# Side-chain requirements of a minibinder against an endonuclease

The site on this endonuclease posed the problem of gripping an uneven surface: a helix that mixed polar and aliphatic side chains, flanked by loops whose glycines offered only backbone. A 78-residue helical minibinder was modelled against it.

Target sequence: MTTPTLLEWQRKHGITAEALADLVAMVGLDVPRSTKDTPEARVQDEARLLASKMGWRLFRNNVGVLKDERGVPVRYGIANDSPAMNKRIKSSDLIGIRPVVITPDMVGSTIGQFVAREVKKAGWKYKGTEHEQAQLAFGTLIIGLGGDFKFWSGEGEL

Starting binder: MTQNEKLMQWKVDNGLTMREFRRVALLLGEAWLEVLDKAPDDATAEENEEKTIAIMMAKTGLSHDAVKYLIKILEGEV

Structure prediction before any mutation:
């Protein structure tokens, strides 16, 4: 038995989303904020807060192109490997995972599984650095939400 | 054995259903992230891991050895 989430409390008492947002702002709850303070950024922050309270995990998908130290363009974000790909595919601002309970009427159908692979150089082994600990913690969370995570260094099954 | 096969064997060895296994993994990831968020700058990997294991033992009732072995599978060590 766990302490009810804010969303569970909201549903129990019939609190509107607007009223909940006002309460969070009024009492100064520690809510992650975007580094940009725009109307769109505020909506994204709210979406991520709501998702987390519902047991989902939504992540920002920043898509763009920046130049590295040598002036070479570096593309980042989902479905942005090339200008041609980015023209055809516009990935969403927030992408994430939520658990899905399998019901009898779903048997025989297909649902997508969230897959995460932390790619390492050949011969890599886990050393427990701060960076590696964070990657493992994230991957473990993904497994818990119904996903599939492992470190992969080019050997064995993906 | 693949990592998934090792995880499934761990689940069976600990008498868990698949649903229970997913719950344990979720709790582990959440506990670890909380420990990392609060860790002092000089915390060692072992200190963070032991704090995480302690949280898991309290929340799940699994033994220290069981939680430790699950972590080793996830690290790719075993």
């Amino acid at each position: 038995m766990t302490t009810p989430t804010l969303l569970e409390w909201q549903r129990k008492h019939g609190i509107t989303a607007e009223a909940l947002a006002d309460l969070v702002a009024m009492v100064g709850l520690d809510v992650p904020r975007s580094t940009k303070d725009t109307p769109e950024a505020r909506v994204q922050d709210e979406a991520r807060l709501l998702a987390s309270k519902m047991g989902w995990r939504l992540f920002r998908n920043n898509v763009g192109v920046l130049k590295d130290e040598r002036g070479v363009p570096v593309r980042y974000g989902i479905a942005n490997d090339s200008p041609a790909m980015n023209k055809r595919i516009k990935s969403s601002d927030l992408i994430g995972i939520r658990p899905v309970v399998i019901t009898p009427d779903m048997v025989g159908s297909t649902i997508g599984q969230f897959v995460a692979r932390e790619v390492k150089k050949a011969g890599w082994k886990y050393k427990g650095t701060e960076h590696e600990q964070a990657q493992l913690a994230f991957g473990t969370l993904i497994i818990g939400l119904g996903g599939d995570f492992k470190f992969w260094s080019g050997e064995g099954e993906l | 054995m693949t990592q998934n096969e090792k995880l499934m064997q761990w689940k069976v060895d600990n008498g868990l259903t698949m649903r229970e296994f997913r719950r344990v993994a979720l709790l582990l990831g959440e506990a670890w992230l909380e420990v990392l968020d609060k860790a002092p700058d000089d915390a060692t990997a072992e200190e963070n891991e032991e704090k995480t294991i302690a949280i898991m033992m309290a929340k799940t009732g699994l033994s220290h050895d069981a939680v430790k072995y699950l972590i080793k599978i996830l690290e790719g060590e075993v």

Each trial made a mutation in the template, meaning the best binder up to that point. All structures and effects were computed predictions, and none was confirmed by experiment.

## Trial 1: N48K

N48K left the binder's predicted hold neither tighter nor looser. Asn48, in binder helix 3, hydrogen-bonded to target Gln133, and lysine did the same. The added length and charge found no new partner, and the template was unchanged.

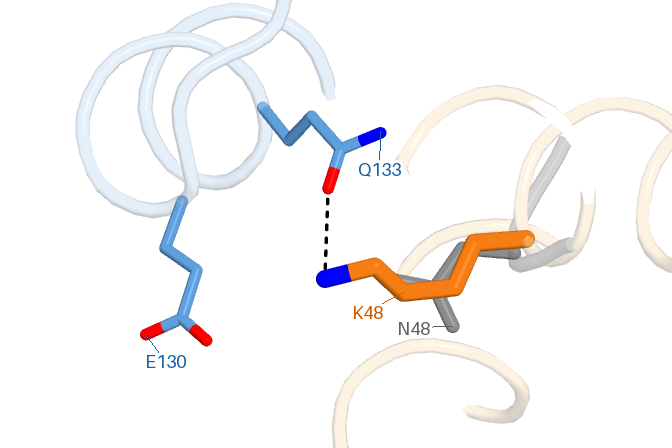
N48K, with the old side chain in gray, the new one in orange, and target Glu130 and Gln133 in blue. Here and below, any dashes link polar atoms that lie close in one sampled model; a bond that most other predictions lack is treated as absent in the text.

## Trial 2: L74R

The complex bearing L74R was predicted to be looser than the template's. Leu74, in binder helix 4, rested against target Thr140, whereas the mutant could not be placed reliably. A charged group may have been unsuited to that close contact, and leucine stayed.

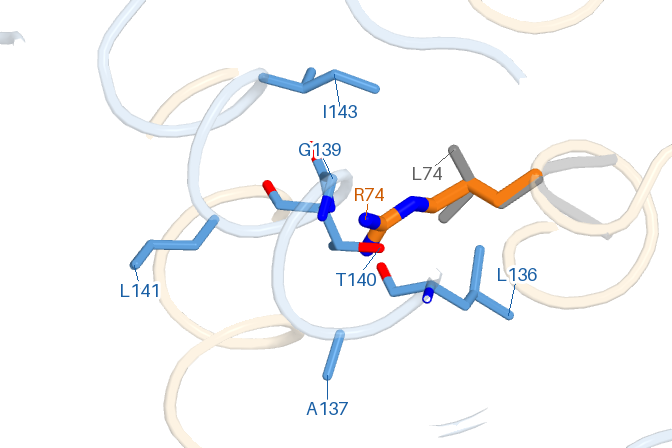
L74R laid onto the template's pose, near target Leu136, Thr140 and Ile143.

## Trial 3: L33I

With L33I in place, computed binding stayed level. Leu33, in binder helix 2, lay against target Ala137, while isoleucine only grazed Ala137 and Leu141. The exact shape of this aliphatic contact apparently mattered little, and leucine was retained.

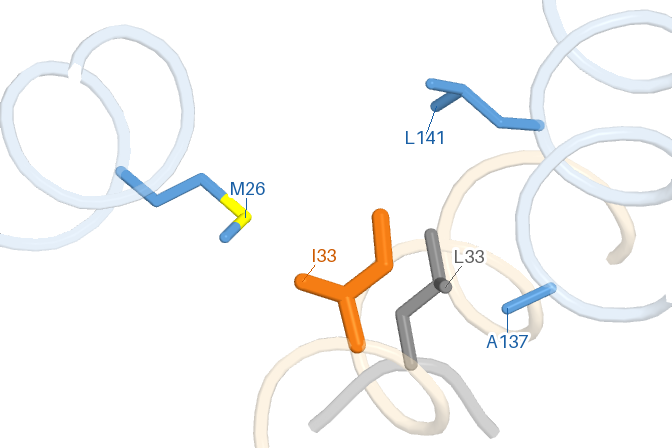
L33I beside target Met26, Ala137 and Leu141.

## Trial 4: G29I

G29I loosened the modelled hold and was discarded. Gly29, in binder helix 2, lightly touched target Ala137, Thr140 and Leu141, and the mutant had no dependable pose. Having no side chain, glycine probably let the helices approach more closely than a branched residue could.

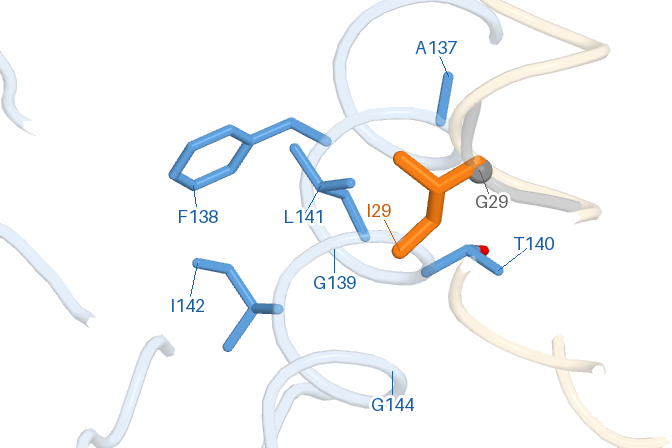
G29I laid onto the template's pose, facing target Ala137, Thr140 and Leu141.

## Trial 5: E75Q

The complex with E75Q was predicted to be tighter, and this mutant became the template. Glutamate and glutamine, at this position in binder helix 4, both packed against target Tyr126, so the contacts did not explain the gain. Since the two are similar in size, removing a charge beside the aromatic ring was a plausible cause.

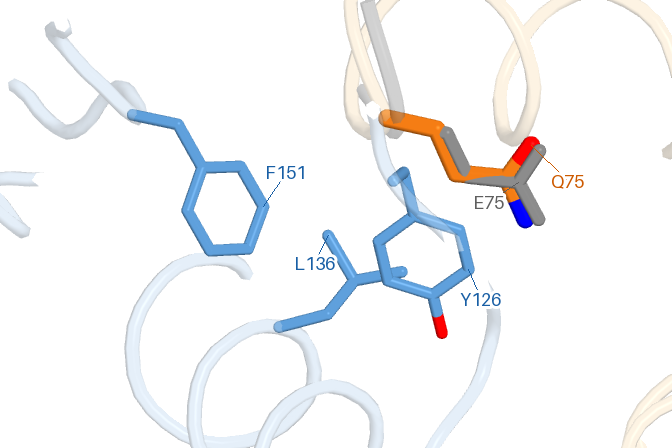
E75Q with target Tyr126, Leu136 and Phe151.

## Trial 6: F21I

With F21I, predicted binding fell. Phe21, in binder helix 2, covered target Ile143, but isoleucine kept no consistent contact with the target. The shorter side chain presumably could not reach this hydrophobic partner, and phenylalanine was kept.

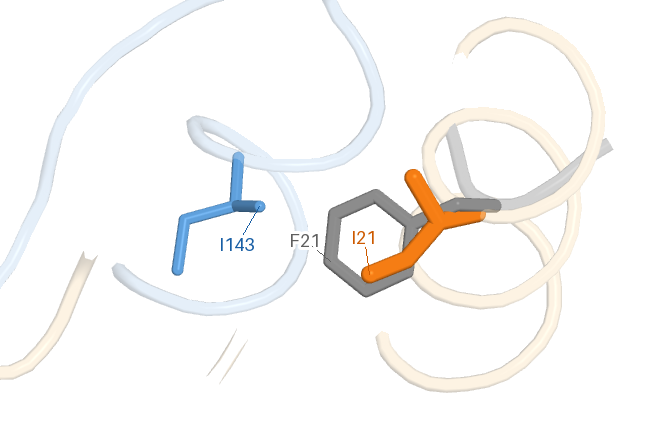
F21I opposite target Ile143.

## Trial 7: A45T

The computed effect of A45T was a looser hold. Ala45, in binder helix 3, sat against target Gly128; threonine preserved that contact and added a hydrogen bond to the glycine's backbone. The bond may not have repaid the cost of fitting a larger, polar group against the loop. Alanine remained.

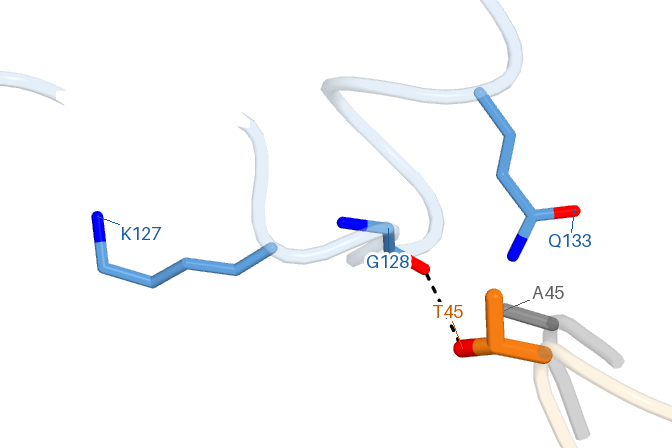
A45T near target Lys127, Gly128 and Gln133.

## Trial 8: W32F

The binder bearing W32F was expected to form a tighter complex, and the mutation was carried forward. Trp32, in binder helix 2, contacted target Leu136 and Ala137, and phenylalanine kept both while adding Thr140. The smaller ring seemed to seat better on the target helix.

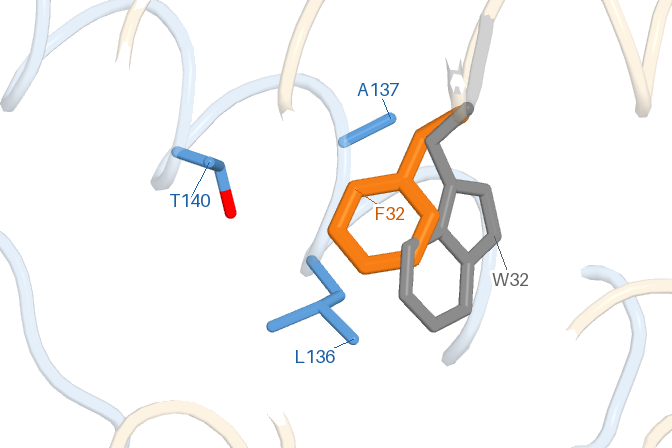
W32F with target Leu136, Ala137 and Thr140, the old binder laid onto the new pose.

## Trial 9: R22N

With R22N, modelled binding dropped, so arginine stayed. From binder helix 2, Arg22 hydrogen-bonded to the backbone of target Ile143 and Gly147 and lay over Gly146. Asparagine merely brushed Ile143, Gly144 and Gly146. Backbone carbonyls at the end of a helix suit a positively charged donor, and asparagine was probably too short to substitute.

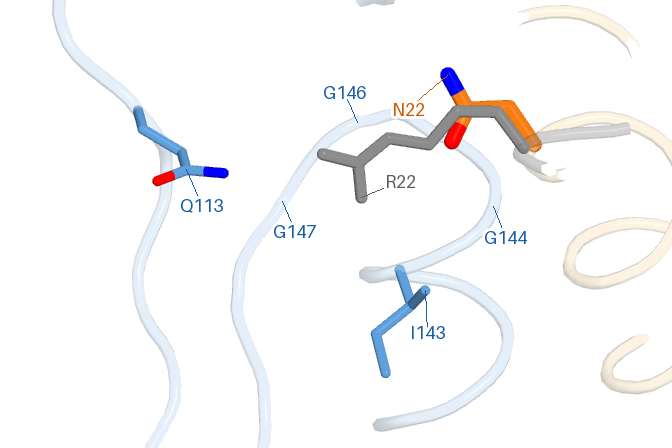
R22N near target Ile143, Gly144, Gly146 and Gly147.

## Trial 10: Q75W

Q75W weakened the predicted hold and was not adopted. Like the binder's Gln75, tryptophan leaned on target Tyr126, and it gained no other partner. The contacts left the loss unexplained, although the rigid, bulky indole may have been hard to accommodate.

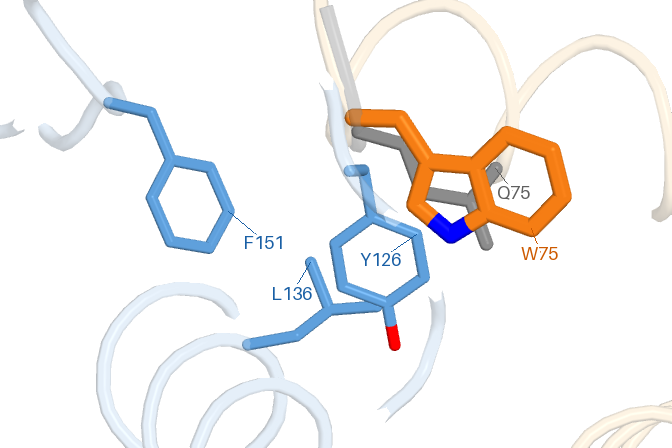
Q75W beside target Tyr126, Leu136 and Phe151.

## Trial 11: Q75M

The complex bearing Q75M was predicted to be about as tight as the template's, so glutamine remained. Methionine kept the contact with target Tyr126 and also reached Leu136. Together with the glutamate and tryptophan results, this suggested a preference for a neutral, flexible side chain of moderate size.

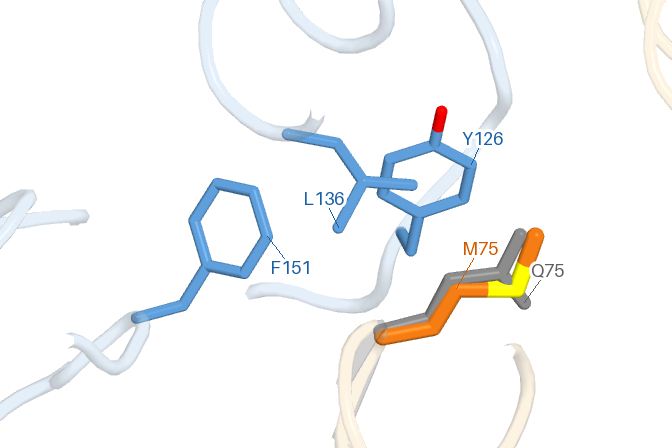
Q75M among target Tyr126, Leu136 and Phe151.

## Trial 12: N48R

With N48R in place, predicted binding rose, giving a new template. Arginine preserved asparagine's hydrogen bond to target Gln133, added one to the Gly128 backbone, and packed against Glu130 and Gln133. Elsewhere, binder Arg22 gained contact with target Gly144, and binder Phe32 met target Gln133 through packing and a hydrogen bond from its own backbone. Because lysine had made no difference, albeit in an earlier template, the guanidinium group's ability to bridge acceptors probably mattered more than charge alone.

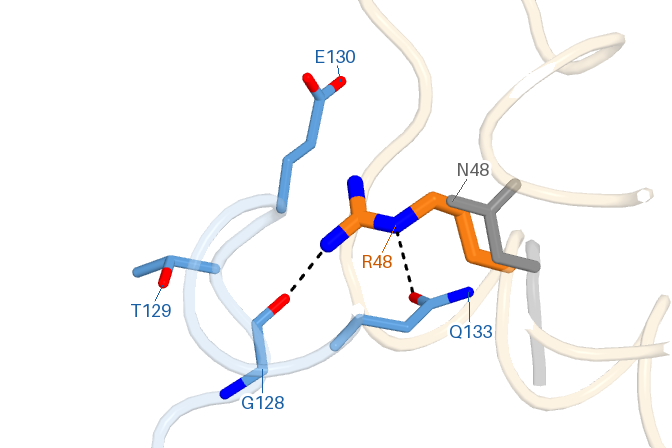
N48R with target Gly128, Thr129, Glu130 and Gln133.

## Trial 13: D41K

D41K had no appreciable effect on the computed hold and was not kept. In this binder loop, aspartate and lysine alike only skimmed target Glu130, while binder Arg48 lost its packing against target Gln133 in the mutant. The position seemed too peripheral for charge reversal to matter.

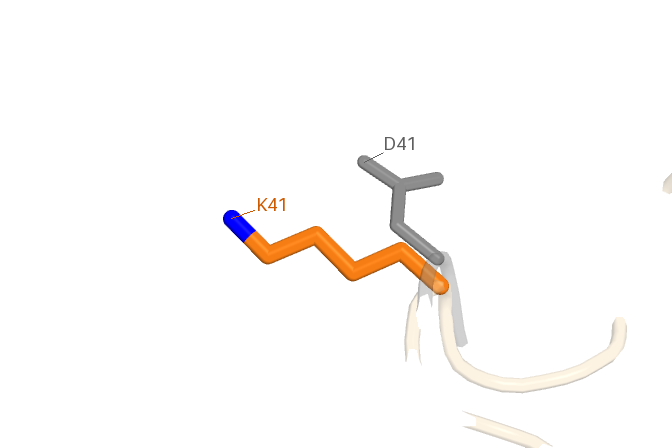
D41K, with no target residue close enough to be drawn.

## Trial 14: F32N

The complex with F32N was predicted to be far looser, and phenylalanine was retained. The binder's ring had spanned target Gln133, Leu136, Ala137 and Thr140. Asparagine hydrogen-bonded to Gln133 and touched Ala137 but gave up Leu136 and Thr140. New hydrogen bonds from binder Gly29 and Thr52 to target Thr140 and Gln133, respectively, and a salt bridge from binder Arg48 to target Glu130, apparently could not replace the buried nonpolar surface.

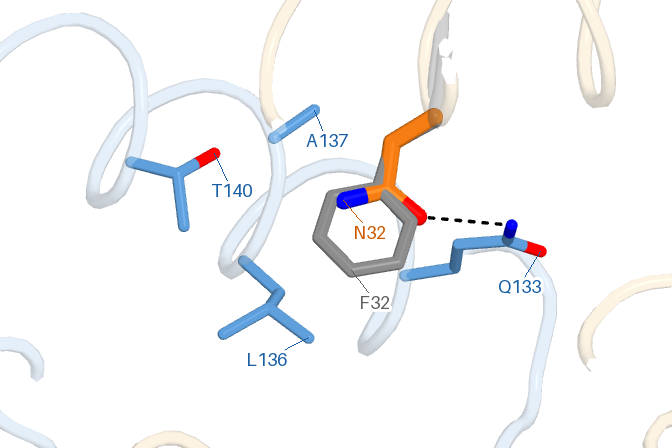
F32N against target Gln133, Leu136, Ala137 and Thr140.

## Trial 15: L36N

With L36N, computed binding fell steeply, and leucine stayed. Leu36, in binder helix 2, nestled among target Glu130, Gln133 and Ala134, whereas asparagine made only glancing contact with Gln133, Ala134 and Ala137. Binder Leu33 picked up target Leu141, but binder Arg22 lost target Gly144, and the backbone of binder Phe32 lost its bond to target Gln133. Leucine thus appeared to be a hydrophobic anchor that also steadied its helix.

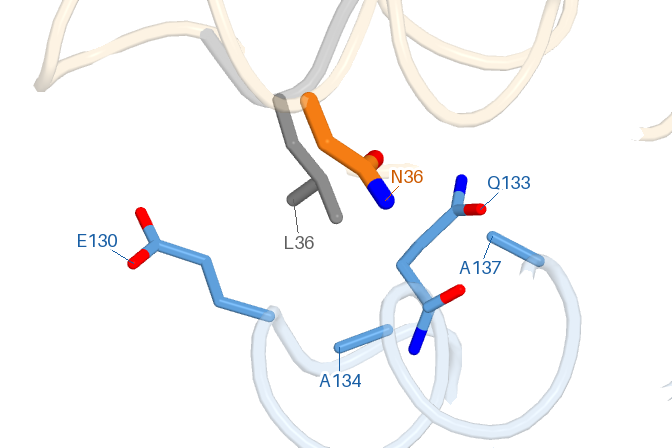
L36N near target Glu130, Gln133, Ala134 and Ala137.

## Trial 16: L26I

L26I neither tightened nor loosened the modelled hold. Leu26, in binder helix 2, contacted target Gly144 and Leu145, and isoleucine kept only Gly144. The Leu145 contact therefore looked dispensable, and the template stood.

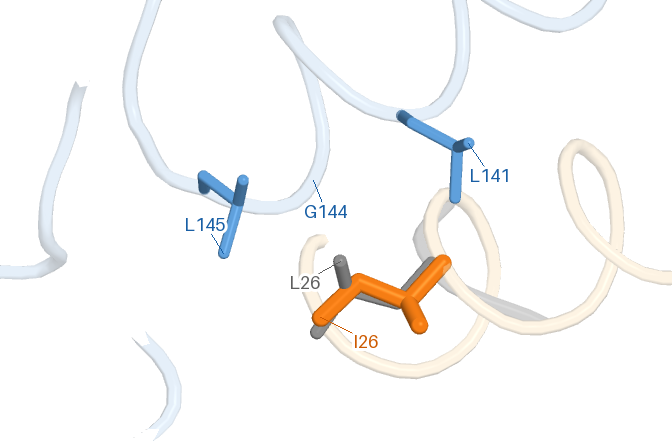
L26I beside target Leu141, Gly144 and Leu145.

## Trial 17: E30L

The complex bearing E30L was predicted to be much the same in strength, and glutamate was kept. Glu30, in binder helix 2, had formed a salt bridge with target Arg57 in the starting design, but by now scarcely reached Arg57 or Leu141. Leucine packed against the target's Ala25 and Leu141, while the pose shifted and binder Leu26 lost target Leu145. The gains and losses may have cancelled.

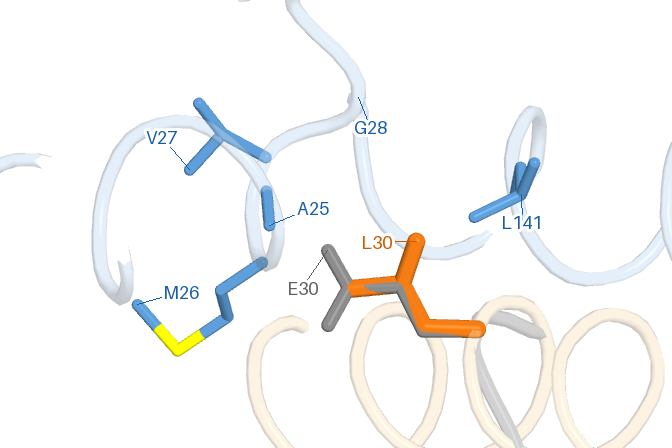
E30L near target Ala25, Met26 and Leu141, the old binder laid onto the new pose.

## The design with W32F, N48R and E75Q

The best design carried W32F, N48R and E75Q, and its predicted binding was far stronger than that of the starting binder, with a confidently modelled interface.

Final binder: MTQNEKLMQWKVDNGLTMREFRRVALLLGEAFLEVLDKAPDDATAEEREEKTIAIMMAKTGLSHDAVKYLIKILQGEV

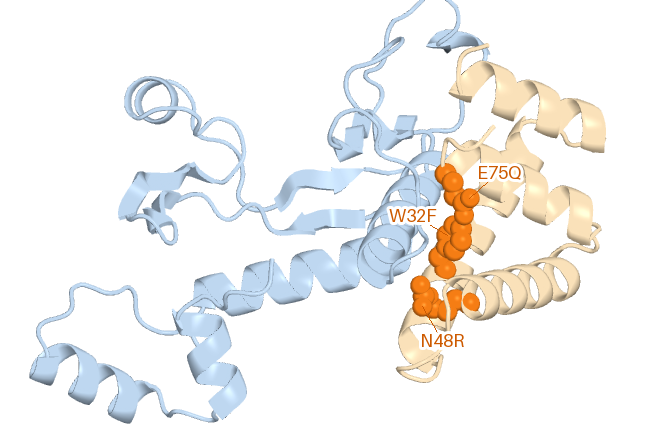
The final complex, with the target in pale blue, the binder in pale orange and the side chains changed by W32F, N48R and E75Q as orange spheres.

## What the target wanted from a binder

The predictions favored a nonpolar face on binder helix 2, fitted closely to the target helix. Binder Phe32 and Leu36, which together covered target residues from Glu130 to Thr140, suffered most on replacement, with asparagine very costly at either. Phenylalanine was preferred to tryptophan at binder position 32 and to isoleucine at position 21, opposite target Ile143. Position 29 fared better as glycine than as isoleucine.

Around this core, the models favored long hydrogen-bond donors that reached the target's backbone: binder Arg22 at target Ile143, and binder Arg48 at target Gly128, where it also bridged to Gln133. Binder position 75, against target Tyr126, did best with neutral, flexible glutamine or methionine, and position 45 with a small alanine. Binder positions 26, 30, 33 and 41 tolerated the substitutions tried.

The predictions argued against added bulk at binder positions 29 and 45, arginine at 74, glutamate or tryptophan at 75, and shorter side chains at 21 and 22. Above all, they disfavored trading hydrophobic packing at 32 and 36 for a small polar group, even where new hydrogen bonds appeared.